Student: The target is a tail completion protein, or possibly one domain of it: MPRLNIQGDVRRRLQEHFKSFTVAVSVPEKRKFPLVVVRRTGGAQEEGLDRATLTVLVWDTTEQKAYDAAAAVSDAIALLPFYAGYAKVKETSFYSDFDTSTKSPRYHISFNVWTYLPKEN
The starting design is a 79-residue minibinder: ELRLNLDDFSPEEIDKIAFMHRFFKKELSPEEFKEFKRNLGKLEAETLKKILAKIKLSNRKEYFERNGPQVLEAIKKAS

Predicted starting complex, target first:
């Protein structure tokens, strides 16, 4: 595989850490809160590194609960450089992003995530 | 040189590490926090697990408020 699928890998790690959350790569039909959606929304390869933009959306039933869940998710993502394949992580935004379509509190978190490109297959 | 790999850590242990990382990010200067992260990354996994085992999840804020300097020194000495 030419590069780490960070969207899937981060989803898996977050779900393992937050057993009571629903962690997915797309919004599920049945929405159980806290809900976390992880998406690669950009990036490019740079000098042996894959620099990805990672977008993380966090819903809960109240604004305070959504904030607390988002903060906890942010703390966990900050540890990615201590896992194999992750070189660096930098949070670039964290804001309230209310979901008007479902009238649900939601936080939007963005990161730059650098992973090492493999040299062999 | 050596780099800590958290793949062998339990969810409970990861939760303690995430709390510790956030606690020291708030409490230390930027330079001290950078040193903390460097030293943390050099630890053997089993050494870190022994340090974490002393921390009760129910009381972790109080634990770090009282023992933070000791934890930093333990990590530095072991790194």
């Amino acid at each position: 595989m030419p590069r780490l699928n960070i969207q899937g890998d981060v989803r898996r790690r977050l779900q393992e850490h937050f057993k009571s959350f629903t962690v997915a790569v797309s919004v599920p039909e049945k929405r159980k809160f806290p809900l976390v959606v992880v998406r690669r929304t950009g990036g490019a390869q740079e000098e042996g590194l894959d620099r990805a933009t990672l977008t993380v959306l966090v819903w809960d039933t109240t604004e305070q609960k959504a904030y607390d869940a988002a903060a906890a998710v942010s703390d966990a993502i900050a540890l990615l450089p201590f896992y194999a394949g992750y070189a660096k992580v930098k949070e670039t935004s964290f804001y309230s992003d209310f979901d008007t379509s479902t009238k649900s509190p939601r936080y939007h978190i963005s990161f730059n995530v650098w992973t090492y490109l493999p040299k062999e297959n | 040189e050596l780099r800590l790999n958290l793949d062998d850590f339990s969810p409970e242990e990861i939760d303690k590490i995430a709390f510790m990382h956030r606690f020291f990010k708030k409490e230390l200067s930027p330079e001290e926090f950078k040193e903390f992260k460097r030293n943390l990354g050099k630890l053997e996994a089993e050494t870190l697990k022994k340090i974490l085992a002393k921390i009760k999840l129910s009381n972790r804020k109080e634990y770090f408020e009282r023992n933070g300097p000791q934890v930093l020194e333990a990590i530095k000495k072991a790194s």
Where do they meet?

Tutor: The target offers helical residues, including Arg13, His17, Asp75, Ala76, Ala78 and Leu79, beside a loop bearing Pro81, Phe82 and Tyr83. The binder meets them with its opening loop and first two helices. Every structure and binding effect here is computed, not measured.

Student: Does K26N loosen the binder's hold?

Tutor: No, the predicted hold is firmer, and this mutant becomes the incumbent, the best design so far. Neither lysine nor asparagine at this first-helix position steadily touches the target, so contacts don't explain the gain.

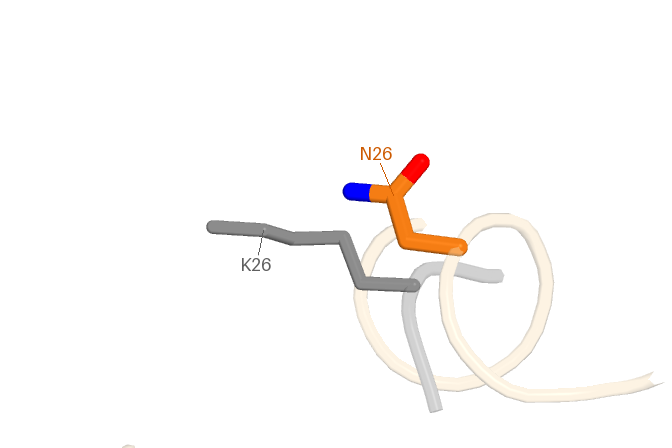
K26N, with no target residue near enough to draw; close-ups show old side chains in gray, new ones in orange and target residues in blue. These views use one predicted model apiece and draw its polar contacts as dashes; the text follows the consensus of the predictions, so the two can differ.

Student: True or false: L2I strengthens binding.

Tutor: False; predicted binding is essentially unchanged, so leucine stays. The binder's Leu2, in the opening loop, rests against target Phe82. Isoleucine gives up that contact, which suggests it contributes little.

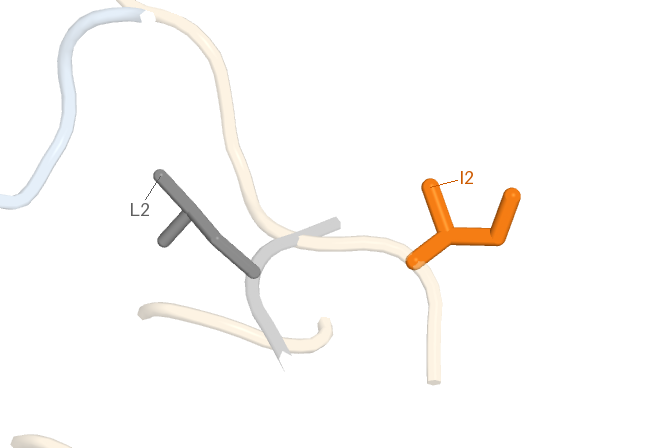
L2I, with the old binder laid onto the new pose and no target residue near enough to draw.

Student: My colleague thinks D15Y binds more poorly than the incumbent. Is that so?

Tutor: Yes, far more poorly in the prediction, and it is dropped. The binder's Asp15, on the first helix, hydrogen-bonds to target His17. With tyrosine, no reliable binding arrangement emerges; perhaps the large ring cannot fit there.

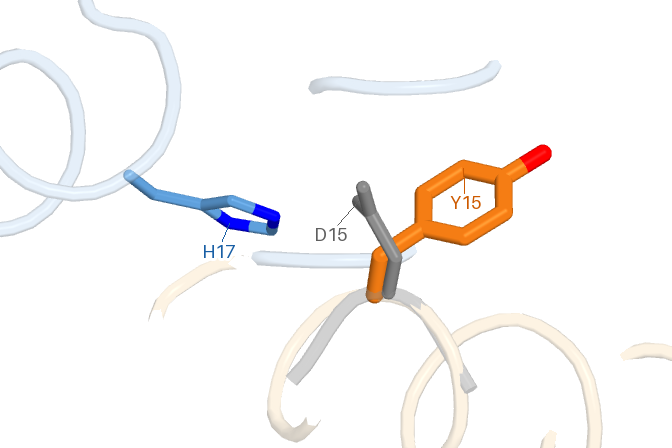
D15Y laid onto the earlier design's pose, beside target His17.

Student: What does L6M do to the strength of the complex?

Tutor: It is predicted to weaken it, so Leu6 stays. This binder loop residue nestles against target Leu79, Phe82 and Tyr83, with a backbone-to-backbone hydrogen bond to Phe82. Methionine keeps the bond and the aromatic contacts but loses Leu79. Branched leucine probably fills this hydrophobic spot better.

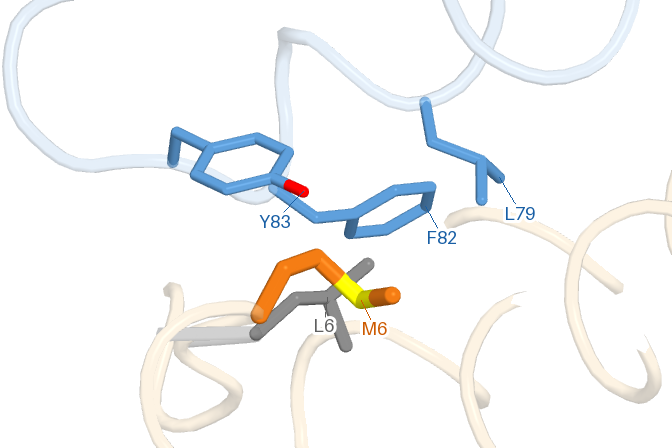
L6M with target Leu79, Phe82 and Tyr83.

Student: Do A18I and K37E together reduce the hold?

Tutor: No, the modelled hold tightens, and both enter the incumbent. On the binder's first helix, Ala18 reaches only target Asp75, whereas isoleucine also covers His17, Ala76 and Leu79. On its second helix, Lys37 grazes target Phe82, while glutamate settles against it. Burying more surface plausibly helps, though neither substitution can be credited alone.

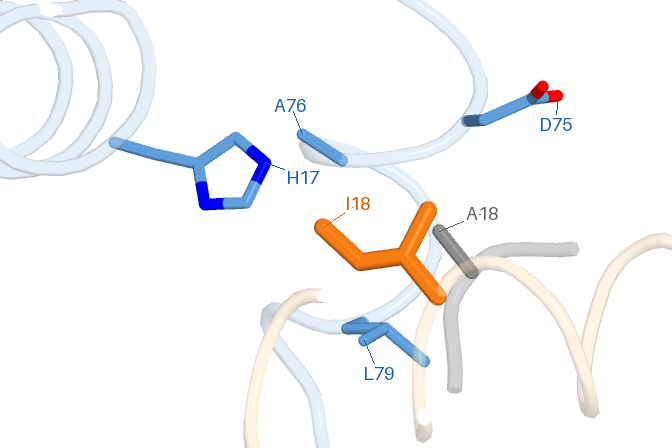
A18I with target His17, Asp75, Ala76 and Leu79.

Student: True or false: combining L4V, D7Y, I18H and R22Y strengthens binding.

Tutor: False; predicted binding is much weaker, with no dependable pose, and none is kept. The binder's Asp7 and Arg22 form salt bridges with target Arg13 and Asp75, respectively, which uncharged tyrosines cannot replace. The mutant also shortens Leu4, which lies on target Phe82, and swaps Ile18 for a polar ring. Any of these could be responsible.

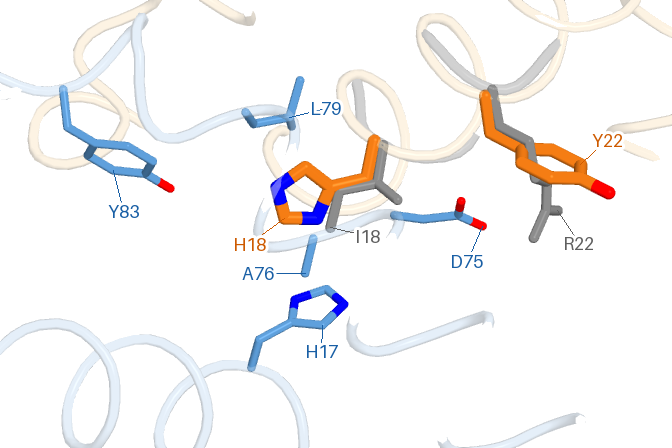
I18H and R22Y laid onto the earlier design's pose, with target His17, Asp75, Ala76, Leu79 and Tyr83.

Student: Is my colleague right that L40E binds worse than the incumbent?

Tutor: Yes, the computed loss is large, so leucine remains. The binder's Leu40, on the second helix, presses against target Phe82, and the glutamate mutant finds no convincing placement. A charge is probably costly to bury here, even though nearby position 37 accepts one.

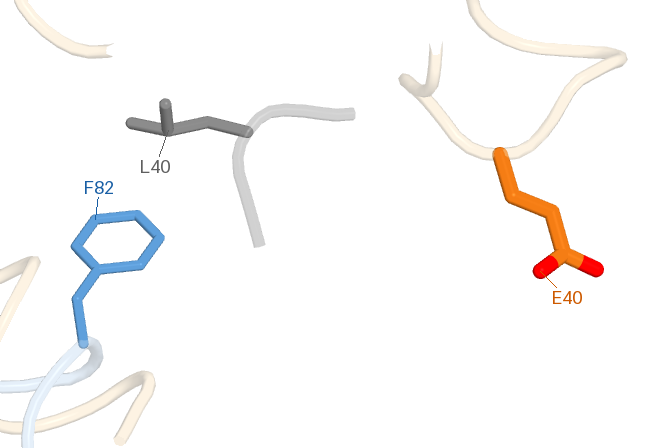
L40E laid onto the earlier design's pose, beside target Phe82.

Student: What do L2R, I14L, P30E and K34E do to the complex?

Tutor: They strengthen it in the model, and all four are carried forward. The binder's Leu2 has no stable contact by this stage, but arginine hydrogen-bonds to the target backbone at Pro81 and Tyr86. Binder Leu14 leans on target His17 as isoleucine did, and second-helix positions 30 and 34 make no lasting contact before or after. Arginine's long reach is an appealing explanation, but it isn't isolated.

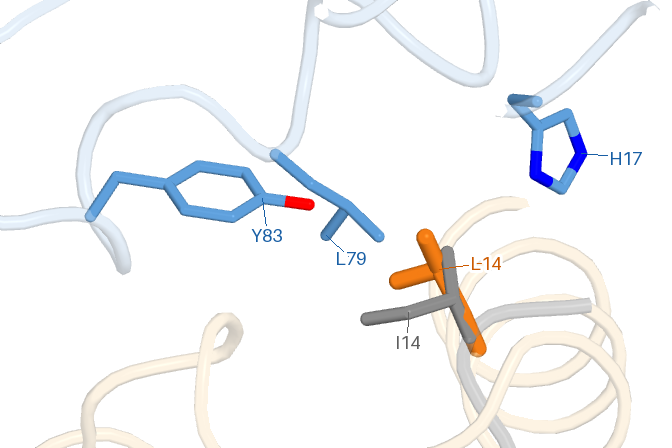
I14L with target His17, Leu79 and Tyr83.

Student: Does the set L6I, H21V, E37K and L40I lessen the hold?

Tutor: Yes, the expected hold drops sharply, and the incumbent stands. The binder's His21 lies against target Ala78 and Leu79, while its Leu6, Glu37 and Leu40 all meet target Phe82. No trustworthy pose remains. Valine and isoleucine branch close to the backbone and may fit these surfaces poorly, but the causes can't be separated.

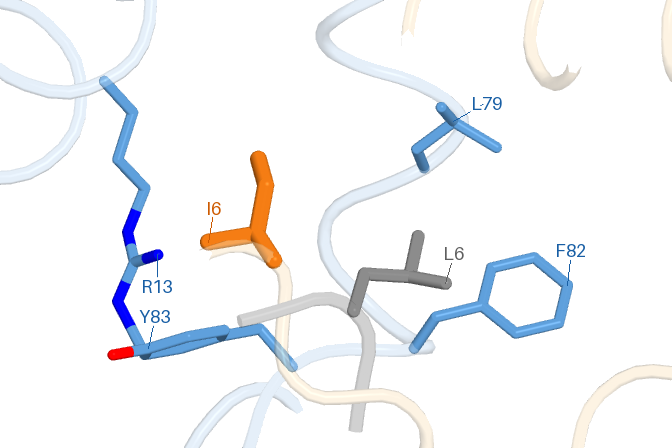
L6I with target Arg13, Leu79, Phe82 and Tyr83.

Student: True or false: D7F with D15S improves binding.

Tutor: False; modelled binding is far weaker, and both are discarded. At binder position 7, phenylalanine loses the salt bridge and only brushes target Arg13 and Tyr83. Binder Ser15 scarcely reaches target His17, and Leu14 slips off it. A new hydrogen bond from binder Asn5 to the backbone of target Ala84 apparently cannot compensate.

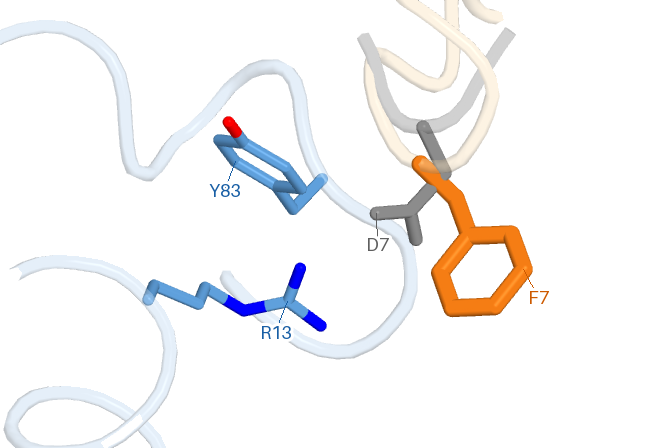
D7F with target Arg13 and Tyr83.

Student: My colleague expects R2K, L4H, I18R and E37R together to bind more poorly. Do they?

Tutor: Yes, the prediction is much poorer, with no reliable pose, so none survives. The binder's Arg2 bonds to the target backbone, its Leu4 and Glu37 touch target Phe82, and its Ile18 covers a largely nonpolar patch. Putting polar or charged groups in place of Leu4 and Ile18 may spoil the packing, though the blame is uncertain.

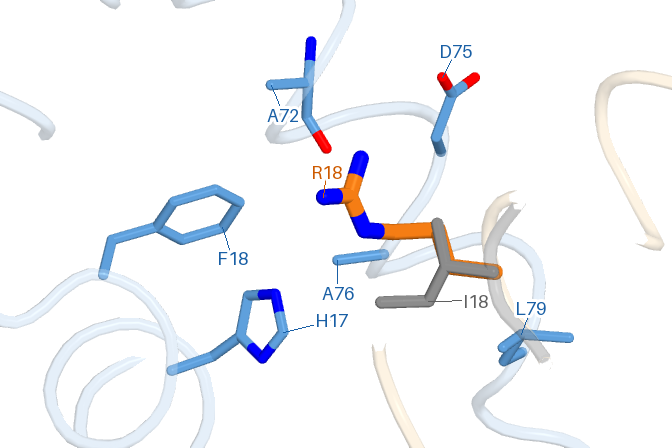
I18R laid onto the earlier design's pose, with target His17, Phe18, Ala72, Asp75, Ala76 and Leu79.

Student: How do L6A, I18V, E37W and L40F affect the complex?

Tutor: They are predicted to weaken it greatly and are set aside. The binder's positions 6 and 18 shrink where they meet target Leu79, while 37 and 40 gain bulky rings beside target Phe82. The pose becomes uncertain. All four replacements are hydrophobic, so shape probably matters as well as greasiness.

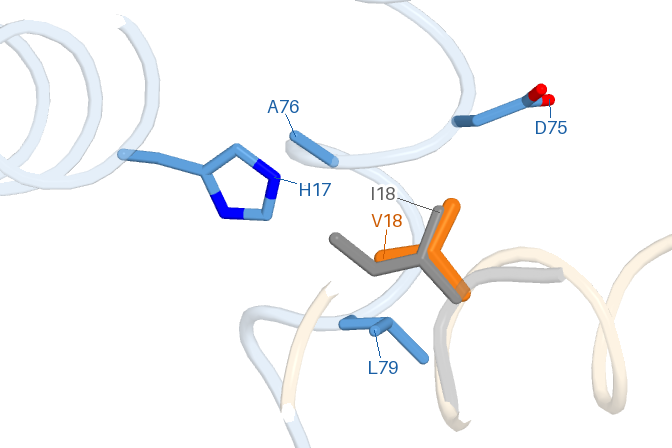
I18V with target His17, Asp75, Ala76 and Leu79.

Student: Do R2E and E37H reduce the hold?

Tutor: Yes, the computed hold is reduced, and neither is kept. Binder His37 still contacts target Phe82, but Glu2 cannot donate arginine's hydrogen bonds to the target backbone. Binder Arg3 picks up bonds to the target's Pro81 backbone and Tyr116, while binder Leu14 leaves target His17. This fits a useful role for Arg2 without proving it.

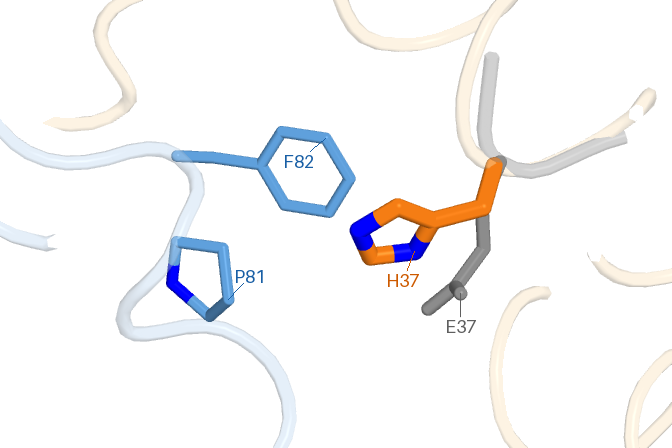
E37H with target Pro81 and Phe82.

Student: True or false: I18P strengthens binding.

Tutor: False; predicted binding falls steeply, so isoleucine stays. Proline still touches target Asp75 and Leu79 but loses His17 and Ala76, and binder Asp15 loses its bond to that histidine. Lacking a backbone NH, proline may also distort the binder's first helix.

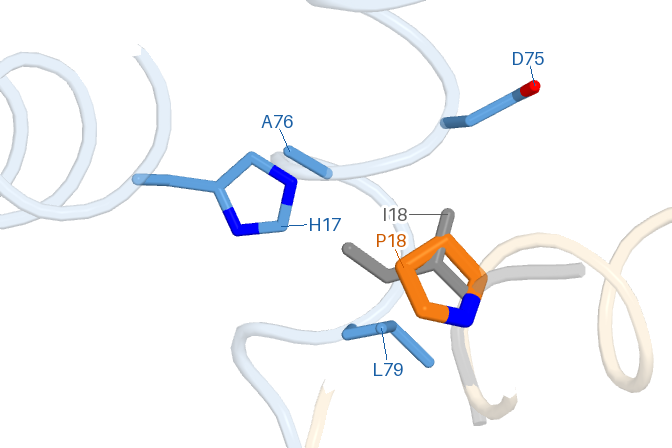
I18P with target His17, Asp75, Ala76 and Leu79.

Student: Does D15Q bind worse than the incumbent, as my colleague suspects?

Tutor: No, expected binding is comparable, and Asp15 is retained. Glutamine only skims target His17, so the aspartate's hydrogen bond seems dispensable. That points toward bulk as tyrosine's problem here, and casts suspicion on D7F in the mutant containing D15S.

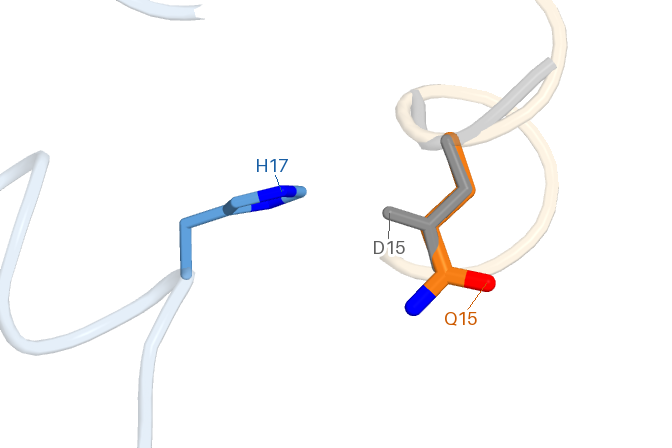
D15Q beside target His17.

Student: What does D7G do to the complex?

Tutor: It weakens it in the prediction and is rejected. Glycine loses the salt bridge to target Arg13 and hardly touches Tyr83, and binder Leu14 comes away from target His17. The aspartate probably helps anchor the opening loop, which glycine may also make floppier.

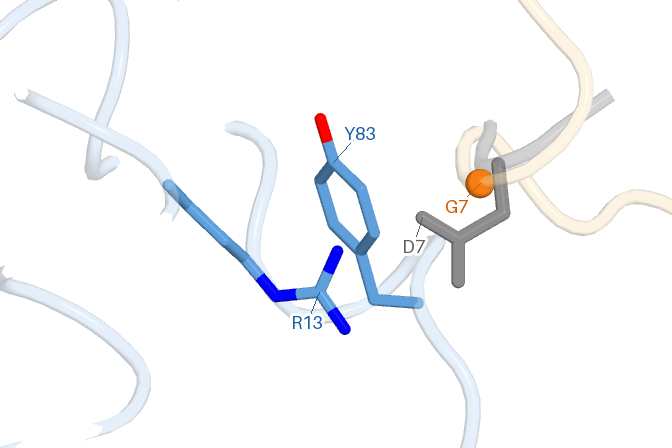
D7G with target Arg13 and Tyr83.

Student: Does R66K loosen the hold?

Tutor: No, the modelled hold is about the same, and arginine stays. This position on the binder's fourth helix makes no persistent target contact with either residue, and the positive charge is preserved.

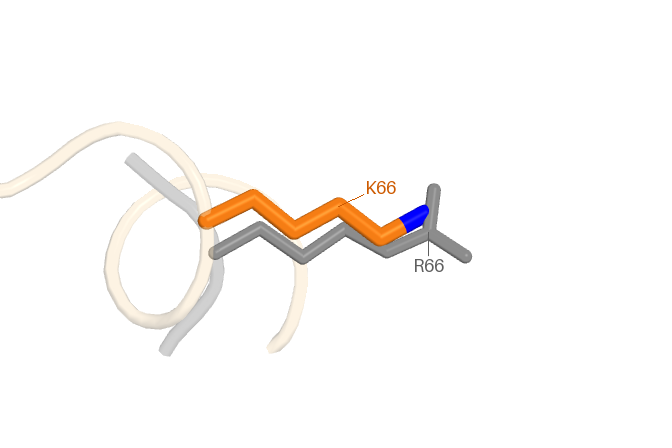
R66K, with no target residue near enough to draw.

Student: True or false: D7N with L40F strengthens binding.

Tutor: False; computed binding gets weaker, and the incumbent remains. Binder Asn7 hydrogen-bonds to target Arg13 but loses the salt bridge and the packing on Tyr83. Binder Phe40 still meets target Phe82, while binder His21 parts from target Ala78. Losing the charge could explain this, as with glycine, but the larger ring may contribute.

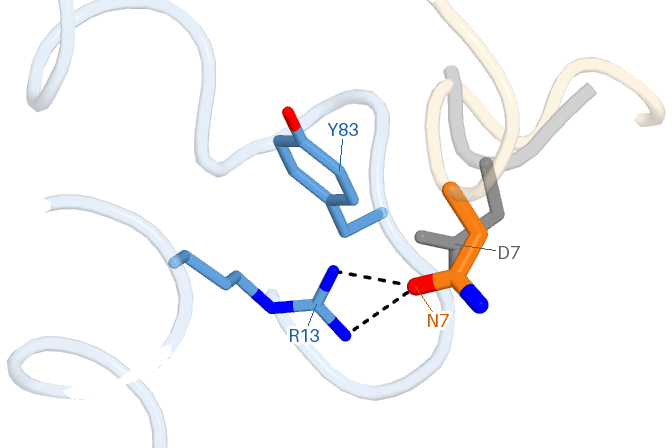
D7N with target Arg13 and Tyr83.

Student: Which design comes out best overall?

Tutor: The one carrying L2R, I14L, A18I, K26N, P30E, K34E and K37E. It is predicted to bind far better than the starting design, with a confidently modelled interface.
Its sequence is: ERRLNLDDFSPEELDKIIFMHRFFKNELSEEEFEEFERNLGKLEAETLKKILAKIKLSNRKEYFERNGPQVLEAIKKAS

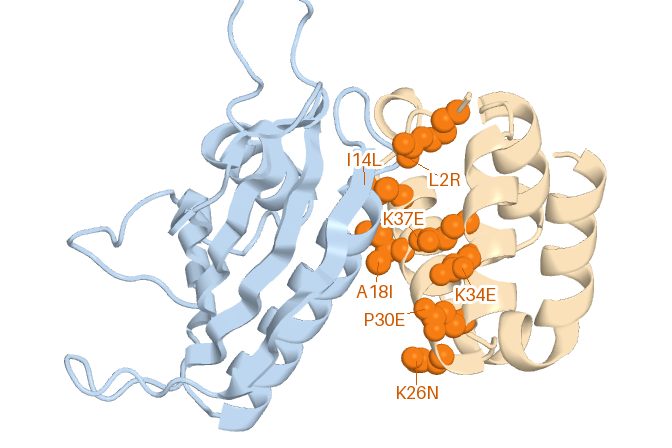
The whole final complex, with the target pale blue, the binder pale orange and side chains that differ from the start as orange spheres.

Student: So what does this target want from a binder?

Tutor: The predictions favor well-fitted hydrophobic packing around target Leu79 and Phe82: leucine at binder positions 6 and 40, and isoleucine at 18. Binder Leu4 and Glu37 also touch Phe82, His21 covers Ala78 and Leu79, and Leu14 meets His17, though their separate contributions are unresolved.

They also favor complementary polar partners, most clearly binder Asp7 opposite target Arg13. Binder Arg22 pairs with target Asp75, and Arg2 reaches the target's loop backbone, but both are changed only alongside other substitutions. Position 15 accepts aspartate or glutamine.

The predictions argue against removing the charge at binder position 7, or placing methionine at 6, tyrosine at 15, proline at 18 or glutamate at 40.